# Editing a nanobody against a Butyrivibrio Hpt domain

An arginine projects from a helix of the target, an Hpt domain-containing protein from Butyrivibrio, and hydrogen-bonds to the CDR3 loop of a 124-residue nanobody. Elsewhere in the site, methionine, phenylalanine and leucine side chains form a nonpolar patch. All structures and binding changes here are computed by a predictive model, not measured.

Target sequence: MTIDSLRAFGANVDEGLERCMGMEDFYIEMIELGISDERFEDLGTCLQEENLDGAFEAVHALKGVIGNLSLTPLYETINELTEHLRSRDKMDYKPLYDKLISQRKAIQDLG

Starting nanobody: QVQLQESGGGLVQAGGSLKLSCTASGLPFFFFRAGWFRQIARKKREFVASINGETGSTNYLDSVKGRFIISRDDAKNTLYLQMNSLKPEDTAVYYCAATLDLDASRSESYYSYWGQGTQVTVSS

The predicted pose of the binder on its target:
């Protein structure tokens, strides 16, 4: 995982580095920590169980985590999920959830 | 791996004071929102206090405001909770917690990392 590979992925690396005081290795470490958040799995479990209250809490927590890391592609998917779950919409969440997990894996594979 | 460890709990008389500490490895407090929760017997964990690592902005449960002071020492990577004018109702297990979400709400569900807890007992 490098700053150049994160930029190619679509992360706002200029914003992320500014928040990390220009420390590239620290920013990368925080990204690895954030994408390992257990709420990615918790969200999946809640959606599978049709527990929309738990799903909202999980994805809303991830929104704050991922937003703080400037991971724009994940943030956009998370925000879409968050707004549907805020309304407790009855829909098939699997396509959006699978997209989110695929985006997470793409970052993990950069390393 | 992130590890949080609390210390400083114990038995104290009502009106007394205690200072809790939480040391962290793998987690620099200046980049996280960090705080304290407590679990009173047979109840859910209750938010006590938090501090935004970037801005230093603090947040307190209304019933502890003015009695408890959250702070940190970045050189030691340690979070503190100074508890003054303790009351029997403050008796609980106190947990250190942290999240990358600098604007996390007061709910325990928004915190990613947790210590094992330290017992505080306030006698009448």
């Amino acid at each position: 995982m490098t700053i150049d590979s994160l930029r190619a992925f679509g992360a706002n690396v200029d914003e992320g580095l500014e928040r990390c005081m220009g420390m590239e290795d620290f920013y990368i470490e925080m990204i690895e920590l954030g994408i390992s958040d257990e709420r990615f799995e918790d969200l999946g479990t809640c959606l599978q169980e049709e527990n929309l209250d738990g799903a909202f809490e999980a994805v809303h927590a991830l929104k704050g985590v991922i937003g703080n890391l400037s991971l724009t592609p994940l943030y956009e998917t998370i925000n879409e999920l968050t707004e549907h779950l805020r309304s407790r919409d009855k829909m098939d969440y699997k396509p959006l959830y699978d997209k989110l997990i695929s985006q997470r894996k793409a970052i993990q594979d950069l390393g | 791996q992130v590890q949080l460890q609390e210390s400083g709990g114990g038995l104290v008389q009502a009106g007394g004071s205690l200072k809790l500490s939480c040391t962290a490895s793998g987690l620099p407090f200046f980049f996280f929102r960090a705080g304290w929760f407590r679990q009173i017997a047979r109840k859910k964990r209750e938010f006590v206090a938090s501090i935004n690592g970037e801005t230093g902005s603090t947040n307190y449960l209304d019933s502890v405001k003015g009695r408890f002071i959250i702070s940190r020492d970045d050189a030691k990577n340690t979070l503190y909770l100074q508890m003054n004018s303790l009351k029997p109702e403050d008796t609980a297990v106190y947990y250190c917690a942290a999240t990358l979400d600098l604007d996390a709400s007061r709910s325990e569900s928004y915190y990613s990392y947790w210590g094992q807890g330290t017992q505080v007992t306030v006698s009448s």

Numbering is sequential along each chain and follows no antibody scheme. Each candidate edits the reference, the best nanobody so far. Residues belong to the nanobody unless marked as the target's.

## D101I and Y111M

Problem: Would these edits be a gain or a loss for binding?

Solution: A large predicted loss. In the reference's CDR3, D101 lies against target G64, while Y111 only grazes target R39. The candidate has no reliable pose, so contacts cannot show which edit does the harm.

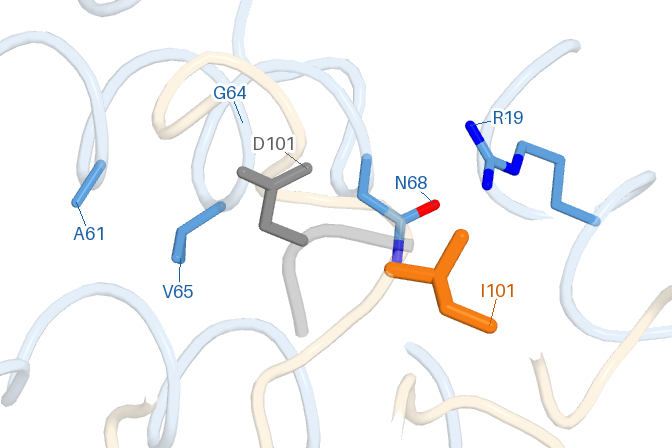
D101I laid onto the reference pose, with the old side chain gray, the new one orange and target A61, G64 and V65 blue. These views use one predicted model apiece and draw its polar contacts as dashes; only those that persist from model to model count as bonds in the text.

## F32W and Y113R

Problem: What consequence does this pair have for binding?

Solution: Predicted binding becomes much weaker, and the pose is uncertain. F32 in CDR1 and Y113 in CDR3 normally share target L33, with F32 also covering target M30. A larger ring and a positive charge may suit this nonpolar surface poorly.

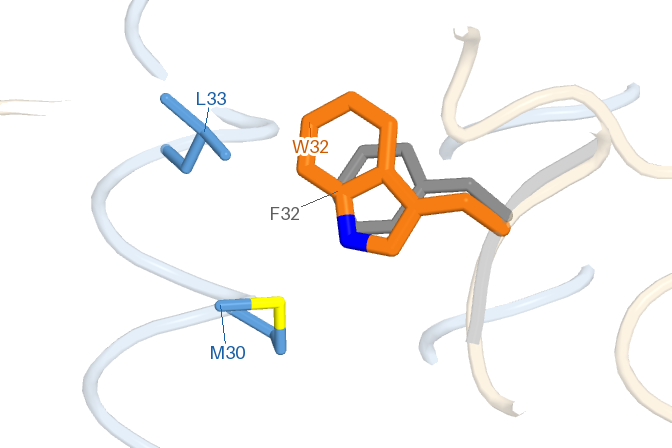
F32W beside target M30 and L33.

## F31M, F32Y, S109D and Y110V

Problem: After these edits, how well does the nanobody bind?

Solution: Probably far less well, as the model cannot place it with confidence. In the reference, F31 nestles among target R19, C20, F26 and M30, and Y110 hydrogen-bonds to target H60. Removing both rings may loosen CDR1 and CDR3 together.

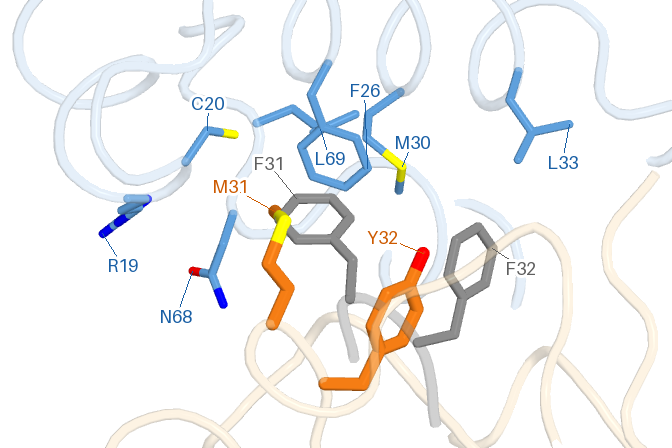
F31M and F32Y with target C20, F26, M30 and L33.

## F31L, D101Y, Y110N and S112N

Problem: Which label fits these edits: beneficial, detrimental or neutral?

Solution: Strongly detrimental, by prediction. No dependable pose emerges. Leucine keeps position 31 nonpolar and asparagine keeps position 110 able to hydrogen-bond, but neither offers a broad aromatic face, which may be what is missing.

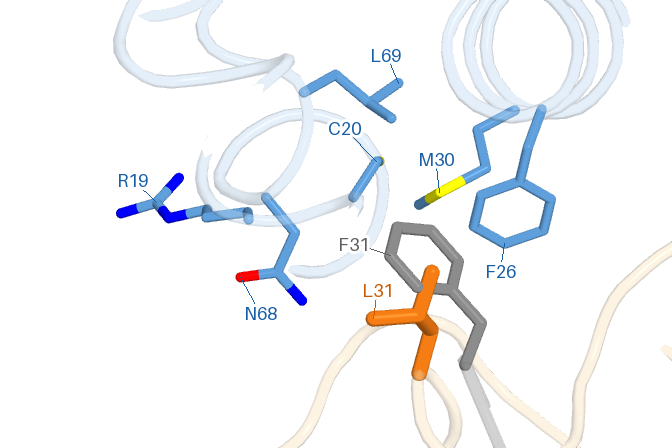
F31L among target R19, C20, F26 and M30.

## F30L, E54D, Y110F and S112L

Problem: Would this candidate outcompete the reference for the target?

Solution: No, it is predicted to lose badly, with no settled pose. The edits remove the hydroxyls of Y110 and S112, residues that hydrogen-bond to target H60 and to target D37 and R39, respectively. Those losses may matter, as may trimming F30 where it meets target M21 and F26.

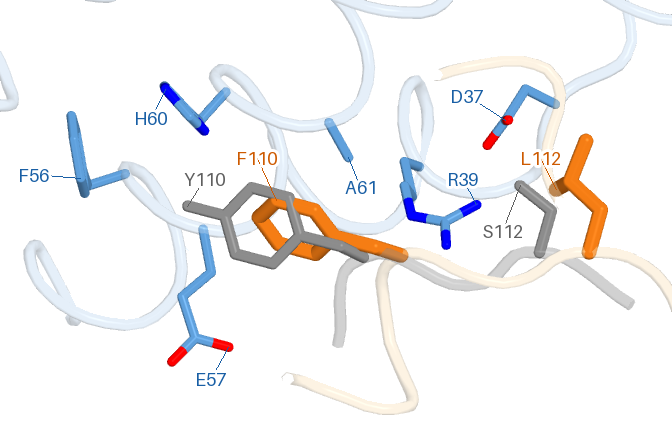
Y110F and S112L with target D37, R39 and H60.

## E54R, L102S, S112N and Y113F

Problem: How do these edits affect the thermodynamic favourability of binding?

Solution: It is predicted to go up, and this candidate becomes the reference. N112 retains the hydrogen bonds to target D37 and R39 and adds packing against that arginine. F113 still covers target L33, a nonpolar partner with no need for a hydroxyl. Elsewhere, F30 reaches target M23 and L100 reaches target L33.

The added packing may outweigh two apparent costs: S102 nearly lets go of target N68, and R54 in CDR2 trades a salt bridge with target R19 for a like charge beside it. No single edit can take the credit.

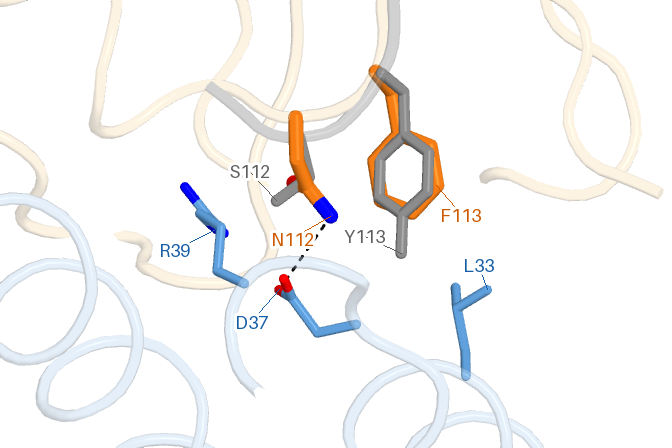
S112N and Y113F beside target L33, D37 and R39.

## F31Y, Y110H, Y111E and N112T

Problem: Is this combination a gain or a loss for binding?

Solution: A large predicted loss, without a trustworthy pose. Y31 would bring a hydroxyl into the largely nonpolar pocket around target F26 and M30. H110 and T112 might also fail to reproduce the hydrogen bonds to target H60, D37 and R39.

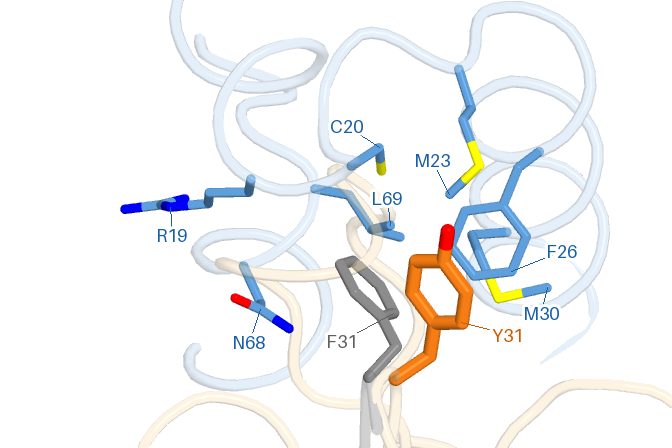
F31Y laid onto the reference pose near target C20, F26 and M30.

## S102L, Y111W, N112S and F113Y

Problem: What do these edits do to binding?

Solution: Very little; predicted binding is about unchanged, and the reference stays. L102 regains target N68, which F31 now touches too, while S112 keeps only a hydrogen bond to target R39. Y113 still meets target L33, and W111 remains peripheral.

This candidate differs from the start only by E54R and Y111W, yet matches the improved reference. That suggests R54 is more useful than its charge implies.

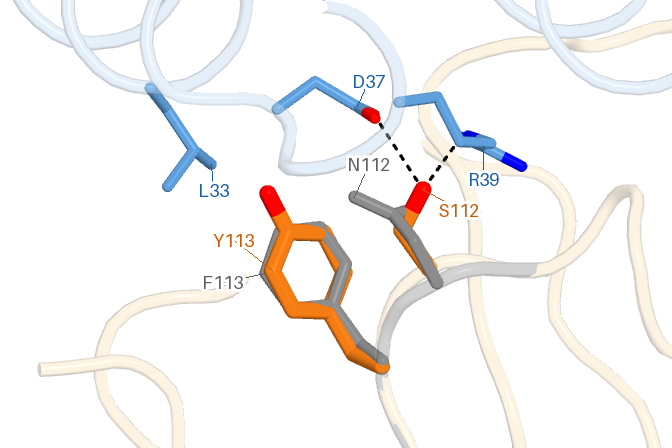
N112S and F113Y with target L33, D37 and R39.

## S102D, S109N, N112Y and F113V

Problem: How well does the nanobody bind with these CDR3 edits?

Solution: Far less well, the model suggests, and its placement is unresolved. Tyrosine may be too bulky where N112 meets target D37 and R39, and valine may be too short to replace F113 on target L33.

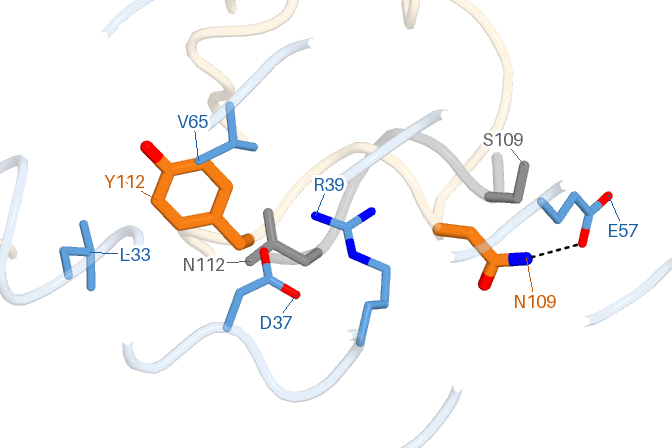
N112Y and S109N with target D37, R39 and E57.

## F30L, D101R, S102A and Y111P

Problem: Are these edits beneficial, detrimental or neutral?

Solution: They are predicted to be highly detrimental. With no firm pose, the reasons are conjecture. Leucine may cover target M21, M23 and F26 less fully than F30 does, arginine may crowd target G64, and proline may distort CDR3.

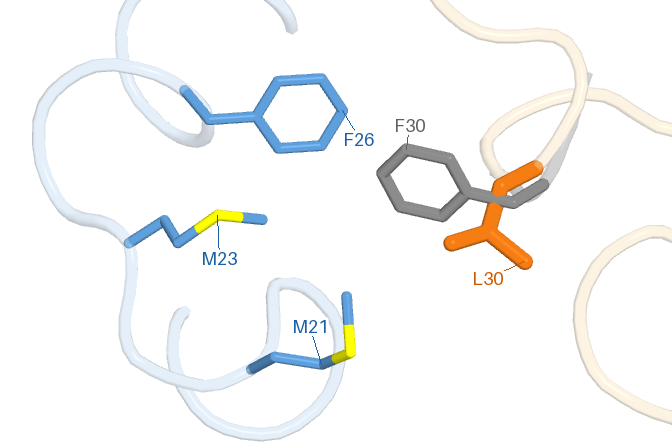
F30L laid onto the reference pose beside target M21, M23 and F26.

## S102L and S109Y

Problem: Would this pair let the candidate outcompete the reference?

Solution: Yes, plausibly, according to the model, and both edits carry forward into the new reference. Like the serine it replaces, Y109 touches target E57 and makes a backbone hydrogen bond to target R39. It also lies against target R39 and A58 and hydrogen-bonds to target D42. A ring with a polar tip seems well suited to this charged surface.

L102 restores contact with target N68, while F31 gains packing on target N68 and L69 and a backbone hydrogen bond to the former. L100 leaves target L33. Neither edit is tested alone, so they share the credit.

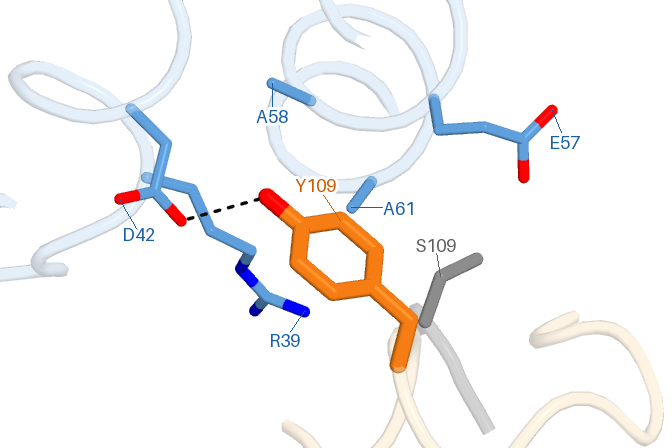
S109Y among target R39, D42, E57 and A58.

## D101Y and F113Y

Problem: How does the favourability of binding respond to these tyrosines?

Solution: It goes down in the prediction. Y101 touches target H60 and A61 as well as G64, but Y113 slips almost off target L33, and F31 loses its backbone hydrogen bond to target N68. The new contacts may come at the expense of better ones.

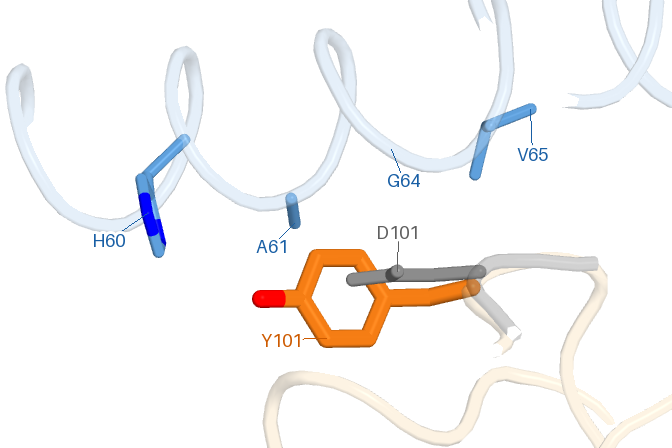
D101Y beside target H60, A61, G64 and V65.

## G26I, F31E, L102H and Y109R

Problem: Does binding gain or lose from these edits?

Solution: It is predicted to lose heavily, and no convincing pose remains. E31 would put a charge into the mostly nonpolar pocket that F31 fills. R109 might pair with target D42 or E57, but would also sit near the positive target R39.

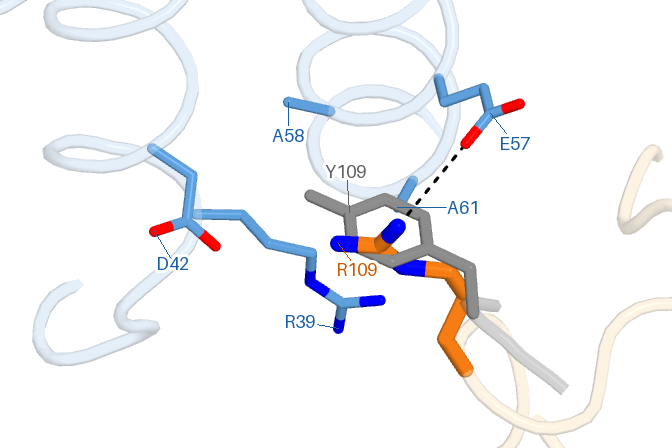
Y109R with target R39, D42 and E57.

## F30N, F31Y, L100V and L102E

Problem: What follows for binding from this combination?

Solution: Modelled binding becomes much weaker, with the pose in doubt. F30, F31 and L102 all give way to more polar residues, and valine shortens the side chain that rests on target V65. Poorer nonpolar packing is a plausible cause.

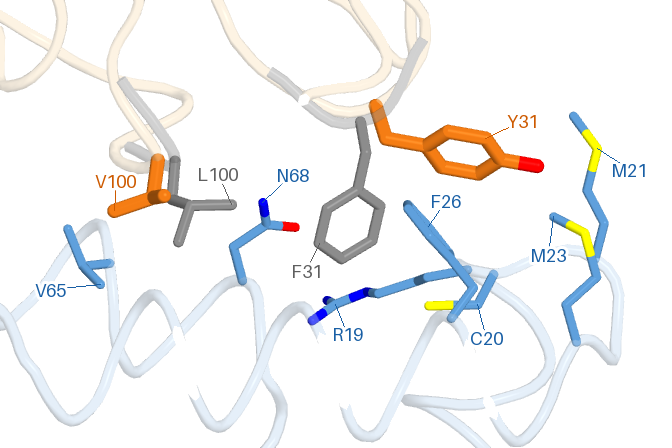
F31Y and L100V laid onto the reference pose near target F26, V65 and N68.

## P28R, R54S, Y109S and N112S

Problem: After these edits, how well does the candidate bind?

Solution: Probably less well, by prediction. S54 has no steady partner, whereas R54 in the current reference leans on target R19 and hydrogen-bonds to target N68. S109 gains a hydrogen bond to target E57 but gives up target D42 and A58, and S112 loses target D37. R28 still touches target F26, so the three shorter side chains seem the likelier cause.

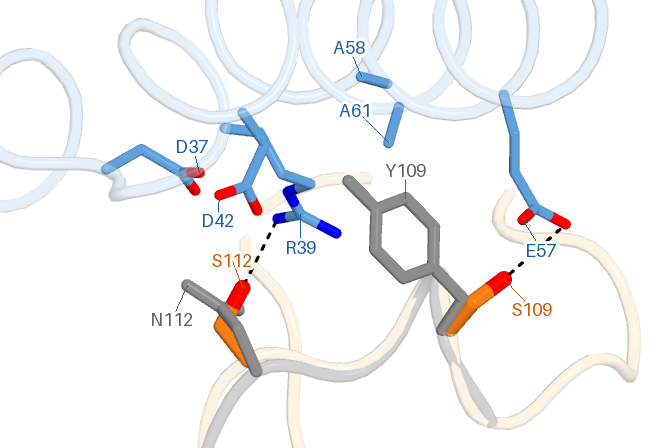
Y109S and N112S with target D37, R39, D42 and E57.

## F31V and Y109I

Problem: Is this pair best called beneficial, detrimental or neutral?

Solution: Severely detrimental in the model. Of the whole pocket around F31, V31 reaches only target M30. I109 keeps target E57 and the backbone bond to target R39, but loses target D42 and A58. R54 also loses its bond to target N68. New contacts from L27 and L100 to target M30 apparently cannot replace what the rings supply.

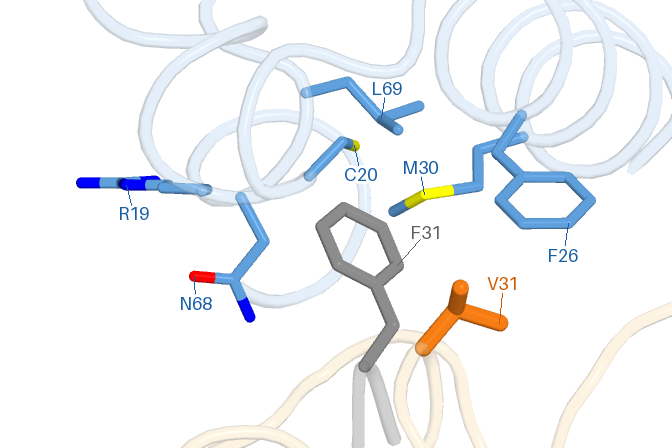
F31V among target R19, F26, M30 and L69.

## F30L, D101I, Y109Q and N112Y

Problem: Would this candidate beat the reference in competition for the target?

Solution: No, it is expected to fall far behind. L30 only brushes target M21, and Q109 retains just the backbone bond to target R39. I101 shifts to target A61 and V65. Y112 reaches target L33 while V2 and F32 lose it, suggesting that the nanobody settles into a poorer fit.

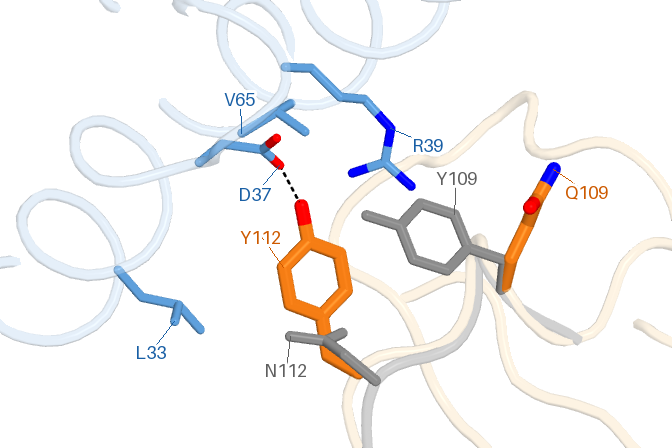
Y109Q and N112Y near target L33, D37 and R39, with the reference laid onto the new pose.

## F31L, R54W, L102I and Y110F

Problem: What happens to the thermodynamic favourability of binding?

Solution: Its predicted value drops sharply. L31 no longer packs against target C20, N68 or L69. W54 touches target N68 without the earlier hydrogen bond, and I102 loses that residue altogether. F110, lacking a hydroxyl, forfeits the hydrogen bonds to target E57 and H60. Several modest losses seem to add up.

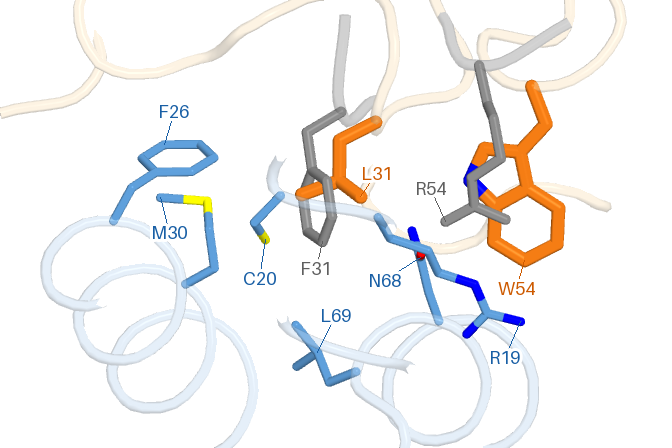
F31L and R54W with target R19, C20, N68 and L69.

## The resulting design and what the target wants

The best design is the reference established by S102L and S109Y, and it is predicted to bind far better than the start. Its net edits are E54R, S109Y, S112N and Y113F, with position 102 back to leucine.

Final nanobody: QVQLQESGGGLVQAGGSLKLSCTASGLPFFFFRAGWFRQIARKKREFVASINGRTGSTNYLDSVKGRFIISRDDAKNTLYLQMNSLKPEDTAVYYCAATLDLDASRSEYYYNFWGQGTQVTVSS

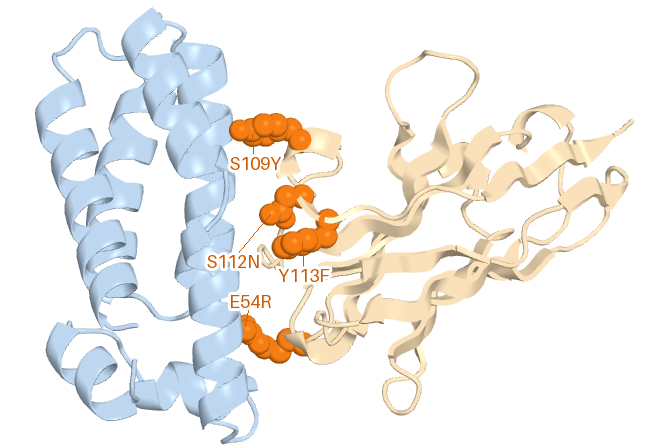
The final complex, with the target pale blue, the nanobody pale orange and side chains that differ from the start as orange spheres.

In CDR1, the predictions favour phenylalanines at 30, 31 and 32 over the patch formed by target M21, M23, F26, M30 and L33, with F31 also reaching target N68 and L69. In CDR3, they favour tyrosines at 109 and 110, which combine ring packing with hydrogen bonds around target R39, D42, E57 and H60.

Support comes from L100 and L102 near target V65 and N68, a small polar residue at 112 by target D37 and R39, and a ring at 113 on target L33. R54 is accommodated beside target R19 despite the like charge, perhaps helped by its hydrogen bond to target N68.

The predictions discourage smaller or more polar residues at 30 and 31, replacing either key tyrosine, and adding bulk at 101 or large side chains at 112. Because every candidate combines edits, these preferences are inferred from recurring patterns and remain unproven for any single position.